# Minibinder variants against a Methanothrix DUF3168 protein

The target is a DUF3168 domain-containing protein from unclassified Methanothrix.

Target sequence, possibly a single domain: MSFIEDLAIQLNTAGVGVYPGTSSTRTIYLGEMPDTPDVVICLYSRPGRPKDLLTDMQWPEVHVETRAATYTAAQSKAEAIDTALHGIHDTALSGHQYIHIRALGVPVFLEKDGRGRNIFYQNFLAVKGA

Starting binder: SLVKKRLLNLIHEILDADDSDLPKYTEIVIDVVAEHEGISRDEARKIVDDLLSKAEDTRQMLVSIVYKIMKEQ

Co-folded model of the target and the binder:
Amino acid sequence: MSFIEDLAIQLNTAGVGVYPGTSSTRTIYLGEMPDTPDVVICLYSRPGRPKDLLTDMQWPEVHVETRAATYTAAQSKAEAIDTALHGIHDTALSGHQYIHIRALGVPVFLEKDGRGRNIFYQNFLAVKGA
Amino acid sequence: SLVKKRLLNLIHEILDADDSDLPKYTEIVIDVVAEHEGISRDEARKIVDDLLSKAEDTRQMLVSIVYKIMKEQ
């Protein structure tokens, strides 16, 4: 199970979105931004830090995009994601041990999409044990 | 174990440290290597310095050294 799927499940557990749910209830997506629903959270893998030279420890990163109809709604959802993920430490997520997860900045406005919906983004770095 | 817990705490300290504090943590990691390998501090320094010379990221290498020792406990 991938790093971003571990996060999607954690965000569902925290009540920030729905994953995996059903096609009609899902609001968290991996590697894509669907046209519906209007309010969506999208998780994209990033390369992270270099592969560890001494151990099997991993240093993955995620790019999180949050879309909503209004600026304030998108900002509030992005802030909820920040609260849910930043500062996780010494925790198993879906059976995988995470030493820590840290936000690489605050949520920021990215753009409006072609339908005028507002998108915020934030990146996180994790230190994942074996 | 108390040794593993101490080493995990050190990992967190290194992860949370400012870049300006990394030399201090390098000295602490040298002490950890010396103790766990049963070698002199001077010998441990040579080992740690060699590893750091090969690393792209000092913080990451320091964490990796401590994690490796922790796993060997």
């Amino acid at each position: 199970m991938s790093f971003i799927e571990d996060l999607a499940i954690q965000l569902n557990t925290a009540g920030v979105g729905v994953y995996p749910g059903t096609s009609s209830t899902r609001t968290i997506y991996l590697g894509e931004m669907p046209d519906t629903p209007d309010v969506v959270i999208c998780l994209y893998s990033r390369p992270g830090r270099p592969k560890d030279l001494l151990t099997d420890m991993q240093w993955p990163e995620v790019h999180v995009e949050t879309r909503a109809a209004t600026y304030t709604a998108a900002q509030s959802k992005a802030e909820a994601i920040d609260t849910a993920l930043h500062g996780i430490h010494d925790t198993a997520l879906s059976g995988h041990q995470y030493i820590h997860i840290r936000a690489l900045g605050v949520p920021v406005f990215l753009e409006k999409d072609g339908r005028g919906r507002n998108i915020f983004y934030q990146n996180f770095l994790a230190v994942k044990g074996a | 174990s108390l040794v593993k817990k101490r080493l995990l705490n050190l990992i967190h300290e290194i992860l949370d440290a400012d870049d300006s504090d990394l030399p201090k943590y390098t000295e602490i990691v040298i002490d950890v290597v010396a103790e766990h390998e049963g070698i002199s501090r001077d010998e441990a320094r040579k080992i740690v310095d060699d590893l750091l010379s090969k690393a792209e990221d000092t913080r990451q290498m320091l964490v990796s050294i401590v994690y490796k020792i922790m796993k060997e406990q």

All structures and binding outcomes here are computer predictions, not measurements.

Variant 1. With p.Gln60Gly, in helix 4 of the binder, predicted affinity decreases sharply. Gln60 hydrogen-bonds to the backbone of target Pro50 and rests against target Trp59. Glycine has no side chain for either job and tends to loosen a helix, which may be why no reliable bound structure emerges. The starting design remains the current lead.

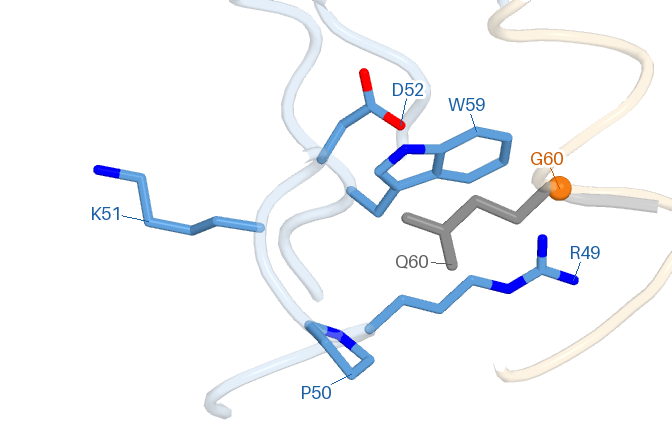
The p.Gln60Gly swap near target Pro50 and Trp59, with the old side chain in gray, the new in orange and target residues in blue. The close-ups each come from a single predicted structure, whose polar contacts are dashed; only those that persist from model to model count as bonds in the text.

Variant 2. The helix 1 swap p.Leu15Thr comes out far behind in the prediction. Leu15 lies against the target's Trp59, His100 and Val127, whereas the threonine variant cannot be placed with confidence. Threonine is shorter and partly polar, so it probably covers this largely hydrophobic patch poorly.

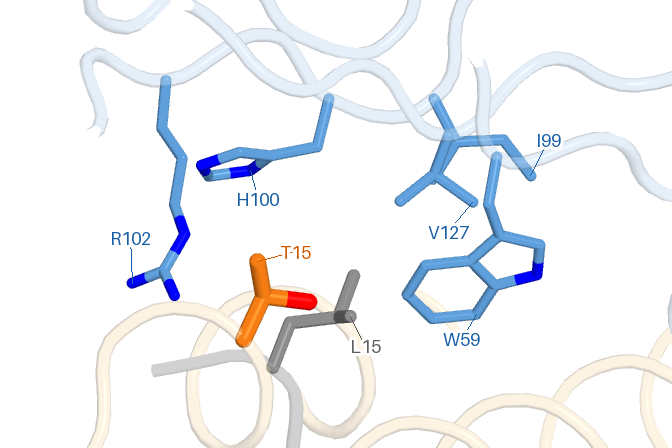
The p.Leu15Thr swap beside target Trp59, His100 and Val127.

Variant 3. Predicted affinity decreases with p.Leu8Phe, also in helix 1. Leucine only grazes target Asp90, while phenylalanine presses against both Asp90 and Ile99, and binder His12 gains contact with target His89. However, binder Arg59 now sits near target Arg49. Repulsion between these positive charges may outweigh the added packing, though the cause is uncertain.

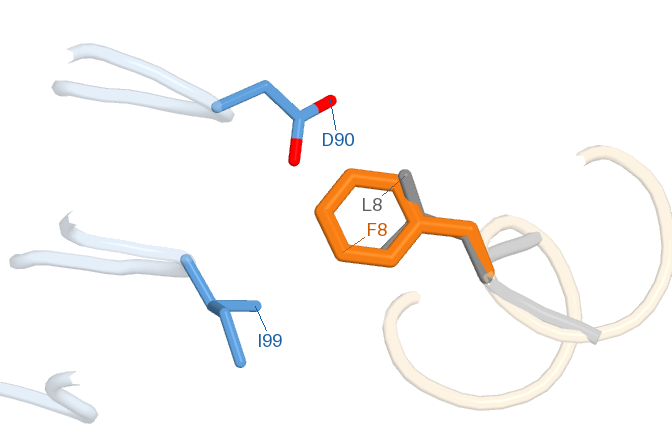
The p.Leu8Phe swap with target Asp90 and Ile99.

Variant 4. The swap p.Leu8Ala is predicted to be damaging. Alanine gives up leucine's faint touch on target Asp90 and makes no lasting contact of its own. So small a loss hardly explains the result, but with both a larger and a smaller residue behind, leucine's size may suit the binder's own packing.

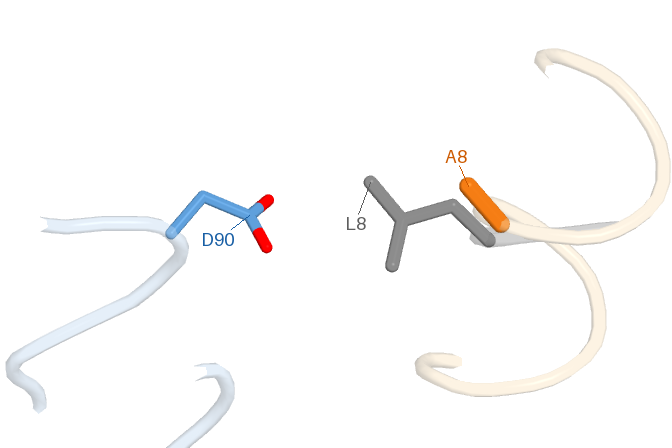
The p.Leu8Ala swap next to target Asp90.

Variant 5. For p.Leu15Pro, the prediction shows a steep decrease in affinity. Leucine's fit against target Trp59, His100 and Val127 gives way to an uncertain binding arrangement. Proline has less reach and lacks the backbone NH that a helix needs, so it may both uncover the patch and distort helix 1.

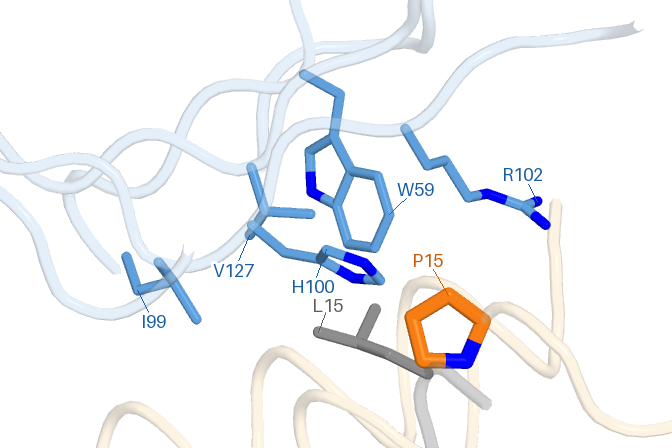
The p.Leu15Pro swap facing target Trp59, His100 and Val127.

Variant 6. The swap p.Leu15Asn is predicted to be severely damaging, and no dependable complex is found. Asparagine is close to leucine in shape but would put a polar amide against target Trp59 and Val127. This suggests that the position needs hydrophobic character as well as bulk.

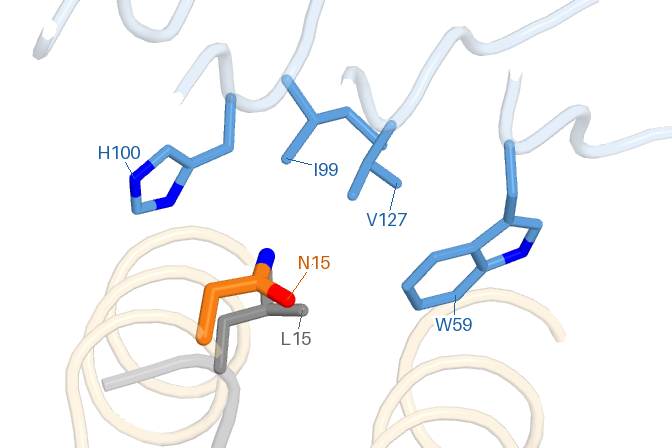
The p.Leu15Asn swap among target Trp59, Ile99, His100 and Val127.

Variant 7. Predicted affinity increases with p.Asp57Tyr, in the binder loop before helix 4. Aspartate forms a salt bridge with target Arg49, whereas tyrosine lies against both Arg49 and Pro50. Binder Gln60 also picks up a hydrogen bond to target Asp52. An aromatic ring offers a broad surface to arginine and proline, which may be worth more here than the charge pair. This variant becomes the current lead.

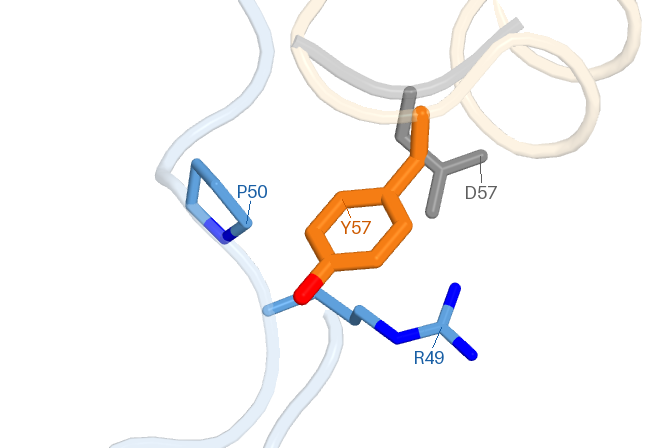
The p.Asp57Tyr swap alongside target Arg49 and Pro50.

Variant 8. Adding p.Ser64Glu in helix 4 is predicted to be advantageous. Serine hydrogen-bonds to target Asp52. The longer glutamate instead packs against the target's Leu53, Leu54 and Met57, and hydrogen-bonds to the backbone of Leu54 and Thr55 and the side chains of Thr55 and Trp59. A carboxylate accepts hydrogen bonds well, so it probably anchors this target loop.

Nearby, binder Gln60 trades its bond to target Asp52 for contact with Leu53. Binder His12 and Lys68 gain contacts with target His89 and Leu54, respectively, while binder Leu51 and Glu56 ease away from Leu54 and Pro50. The current lead now carries Tyr57 and Glu64.

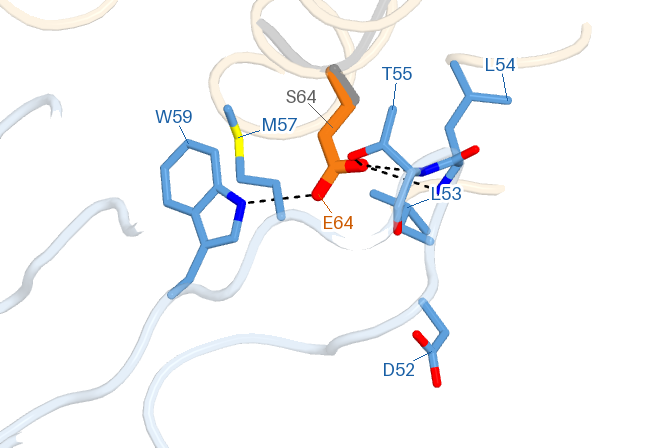
The p.Ser64Glu swap with target Asp52, Leu53, Leu54, Thr55, Met57 and Trp59.

Variant 9. The prediction puts p.Gln60Pro far behind the current lead. Proline still touches target Trp59 but loses glutamine's hydrogen bond to the Pro50 backbone and its packing on Leu53. Binder Tyr57 also leaves target Arg49 and binder Met61 leaves Leu53, although binder Leu8 gains contact with target Asp90. The missing bond, perhaps with a distortion of helix 4, seems to unsettle this side of the interface.

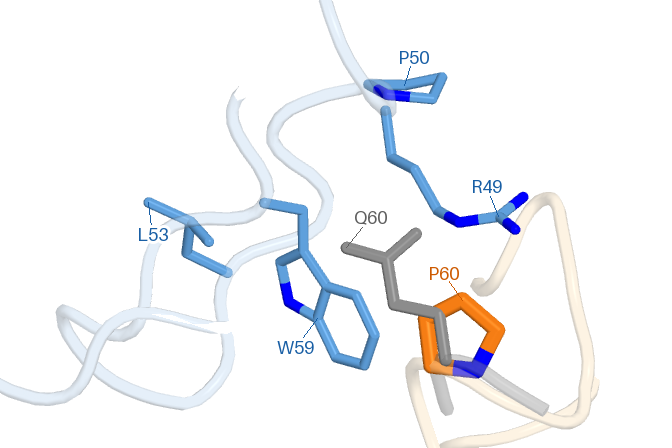
The p.Gln60Pro swap near target Arg49, Pro50, Leu53 and Trp59.

Variant 10. In helix 4, p.Ile65Val is predicted to be tolerated, with about the same affinity. Both branched hydrophobic side chains rest on target Leu54, so isoleucine's extra carbon appears to add little. The current lead keeps Ile65.

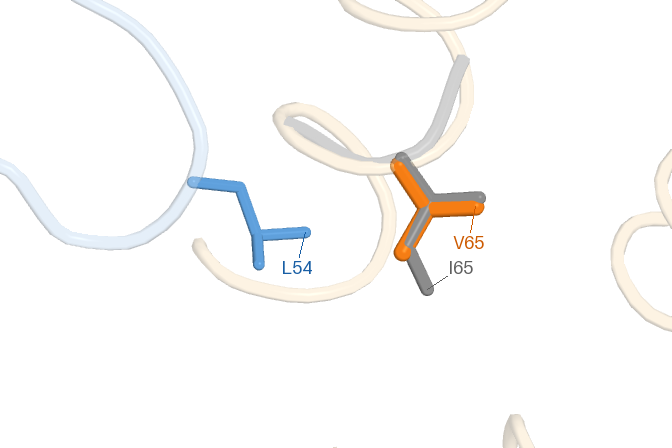
The p.Ile65Val swap against target Leu54.

Variant 11. Predicted affinity decreases greatly with p.Gln60Trp. Glutamine fits against target Leu53 and Trp59 while bonding to the Pro50 backbone, but tryptophan leaves the binder's placement unresolved. Its large, rigid ring probably cannot occupy the same space and reproduce that bond.

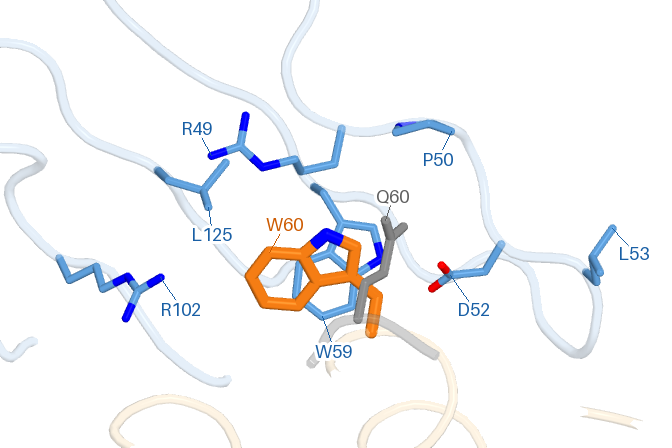
The p.Gln60Trp swap surrounded by target Pro50, Asp52, Leu53 and Trp59.

Variant 12. The charge reversal p.Arg59Glu, in helix 4, comes out far ahead in the prediction. Binder Arg59 sits close to the similarly charged target Arg102, whereas glutamate forms salt bridges with both Arg102 and Arg49. Turning repulsion into attraction is the likely source of the gain. Binder Met61 and Glu64 also add packing on target Leu54 and Thr55, respectively. Glu59 joins Tyr57 and Glu64 in the current lead.

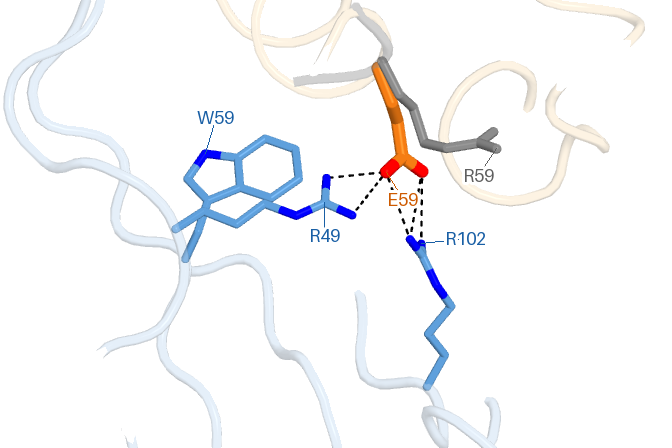
The p.Arg59Glu swap with target Arg49, Trp59 and Arg102.

Variant 13. With p.Leu15Met, predicted affinity decreases. Methionine retains leucine's packing on target Trp59, His100 and Val127 and its backbone hydrogen bond to Arg102, and adds packing on Arg102. Binder His12 and Asp16 gain hydrogen bonds to target His100, and binder Leu8 packs against target Asp90. These added contacts do not explain the decrease; possibly the flexible chain fits less snugly than branched leucine.

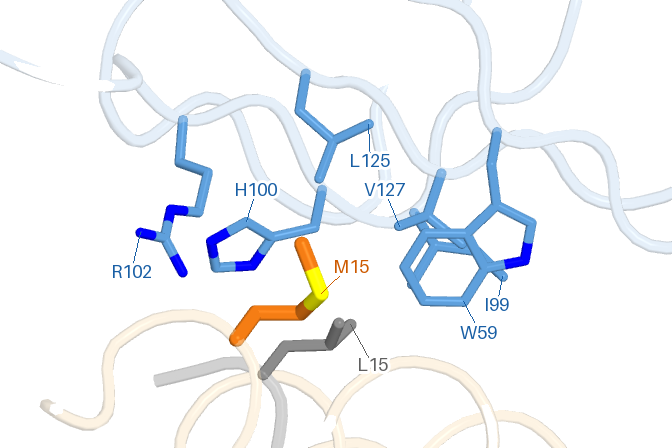
The p.Leu15Met swap beside target Trp59, His100, Arg102 and Val127.

Variant 14. The swap p.Glu64Gln comes out behind in the prediction. Glutamine still packs on target Leu54 and Thr55 and bonds to the Leu54 backbone, but it loses glutamate's hydrogen bonds to Thr55 and Trp59 and its packing on Leu53 and Met57. It bonds instead to Asp52, as serine does, and to the Leu53 backbone.

Binder Leu51, Glu56 and Gln60 recover their earlier contacts, while binder Gln60, Val63 and Ile65 lose packing on target Leu53, Met57 and Leu54, respectively. Since the two side chains are nearly the same length, the loop appears to prefer a charged pair of hydrogen-bond acceptors to a neutral amide.

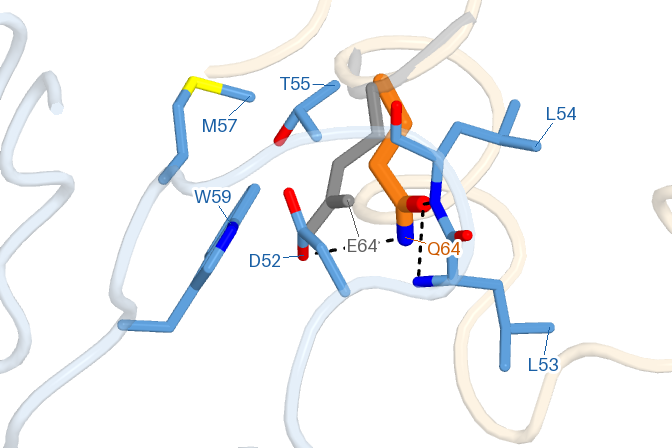
The p.Glu64Gln swap with target Asp52, Leu53, Leu54, Thr55, Met57 and Trp59.

Variant 15. In helix 1, p.His12Pro is predicted to be highly damaging. Histidine packs against target His89, Asp90 and Ile99 and hydrogen-bonds to Asp90, while proline touches only His89 and His100. Binder Leu8 moves against the residues histidine had covered, but binder Glu59 loses its salt bridge to target Arg102 and binder Glu64 its packing on Thr55. A bent helix may be shifting the whole binder, an effect that cannot be separated here from the loss of histidine's contacts.

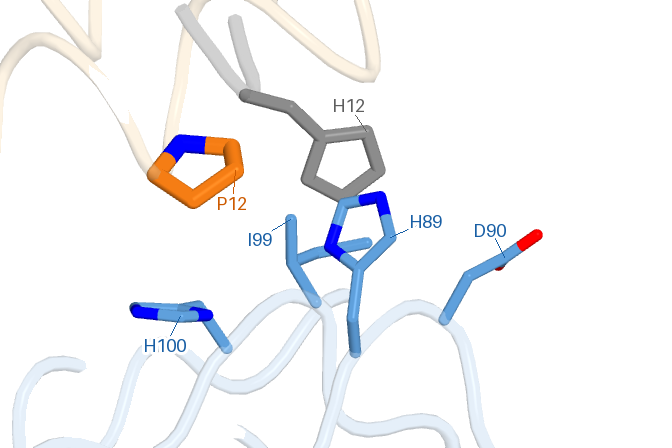
The p.His12Pro swap near target His89, Asp90, Ile99 and His100.

Variant 16. Predicted affinity is essentially unchanged by p.Glu56Ala, in the loop before helix 4. Glutamate only brushes target Pro50 and alanine has no consistent partner, so this side chain seems to contribute little. The current lead retains Glu56.

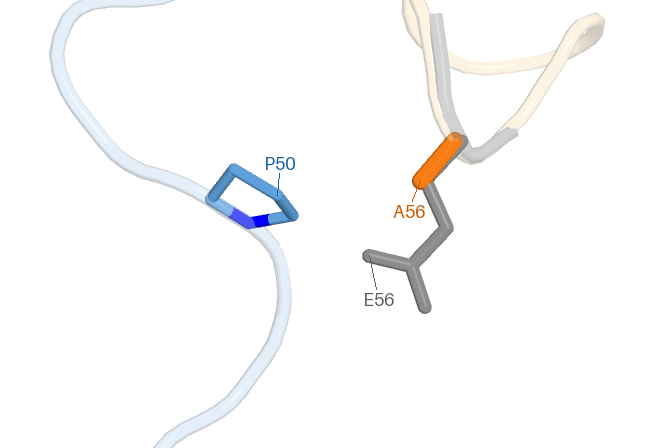
The p.Glu56Ala swap next to target Pro50.

Variant 17. The swap p.Gln60Leu falls far behind in the prediction and yields no trustworthy bound model. Leucine could in principle replace glutamine's packing on target Leu53 and Trp59, but its side chain cannot hydrogen-bond to the Pro50 backbone. Together with the glycine, proline and tryptophan results, this points to a need for a slender, polar side chain.

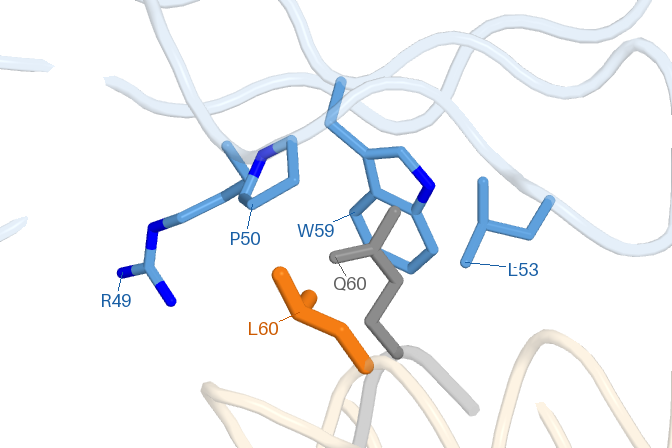
The p.Gln60Leu swap near target Pro50, Leu53 and Trp59.

The best design overall is variant 12, which carries p.Asp57Tyr/p.Arg59Glu/p.Ser64Glu. Its interface is modelled with confidence, and its predicted affinity is far above that of the starting design.

Final binder: SLVKKRLLNLIHEILDADDSDLPKYTEIVIDVVAEHEGISRDEARKIVDDLLSKAEYTEQMLVEIVYKIMKEQ

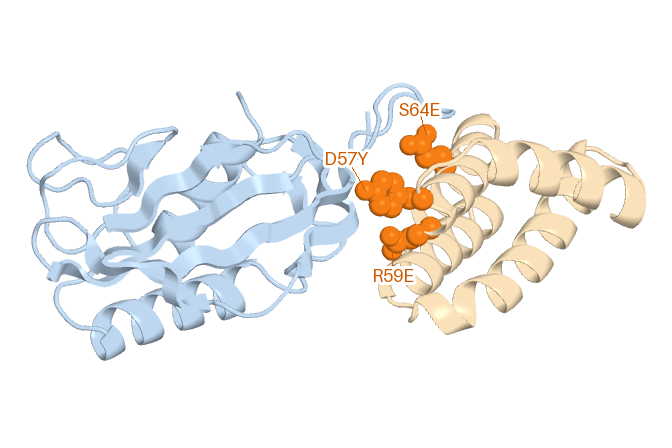
The whole final complex, with the target in pale blue, the binder in pale orange and the side chains changed by p.Asp57Tyr/p.Arg59Glu/p.Ser64Glu as orange spheres.

Against this target, the predictions favor a binder that holds the loop from target Arg49 to Trp59 with helix 4 and the preceding loop. Binder position 57 does better with tyrosine than aspartate against target Arg49 and Pro50, and position 59 with an acidic side chain that bridges target Arg49 and Arg102. Position 60 favors glutamine, which bonds to the Pro50 backbone. Position 64 favors glutamate, which accepts hydrogen bonds from target Leu54, Thr55 and Trp59. Binder Met61, Val63, Ile65, Tyr67 and Lys68 supply the surrounding packing, though only Ile65 is varied here, and valine serves about as well.

In helix 1, the predictions favor hydrophobic leucine at position 15, against target Trp59, His100 and Val127. They also support keeping Leu8, and His12 beside target Asp90, although histidine is compared only with proline. Glu56 appears dispensable. The features to avoid are positive charge near the two target arginines, proline at the helical contact positions, short or polar residues at 15, and replacements at 60 that give up the hydrogen bond. Extra contacts alone, as with Phe8 and Met15, do not ensure higher predicted affinity.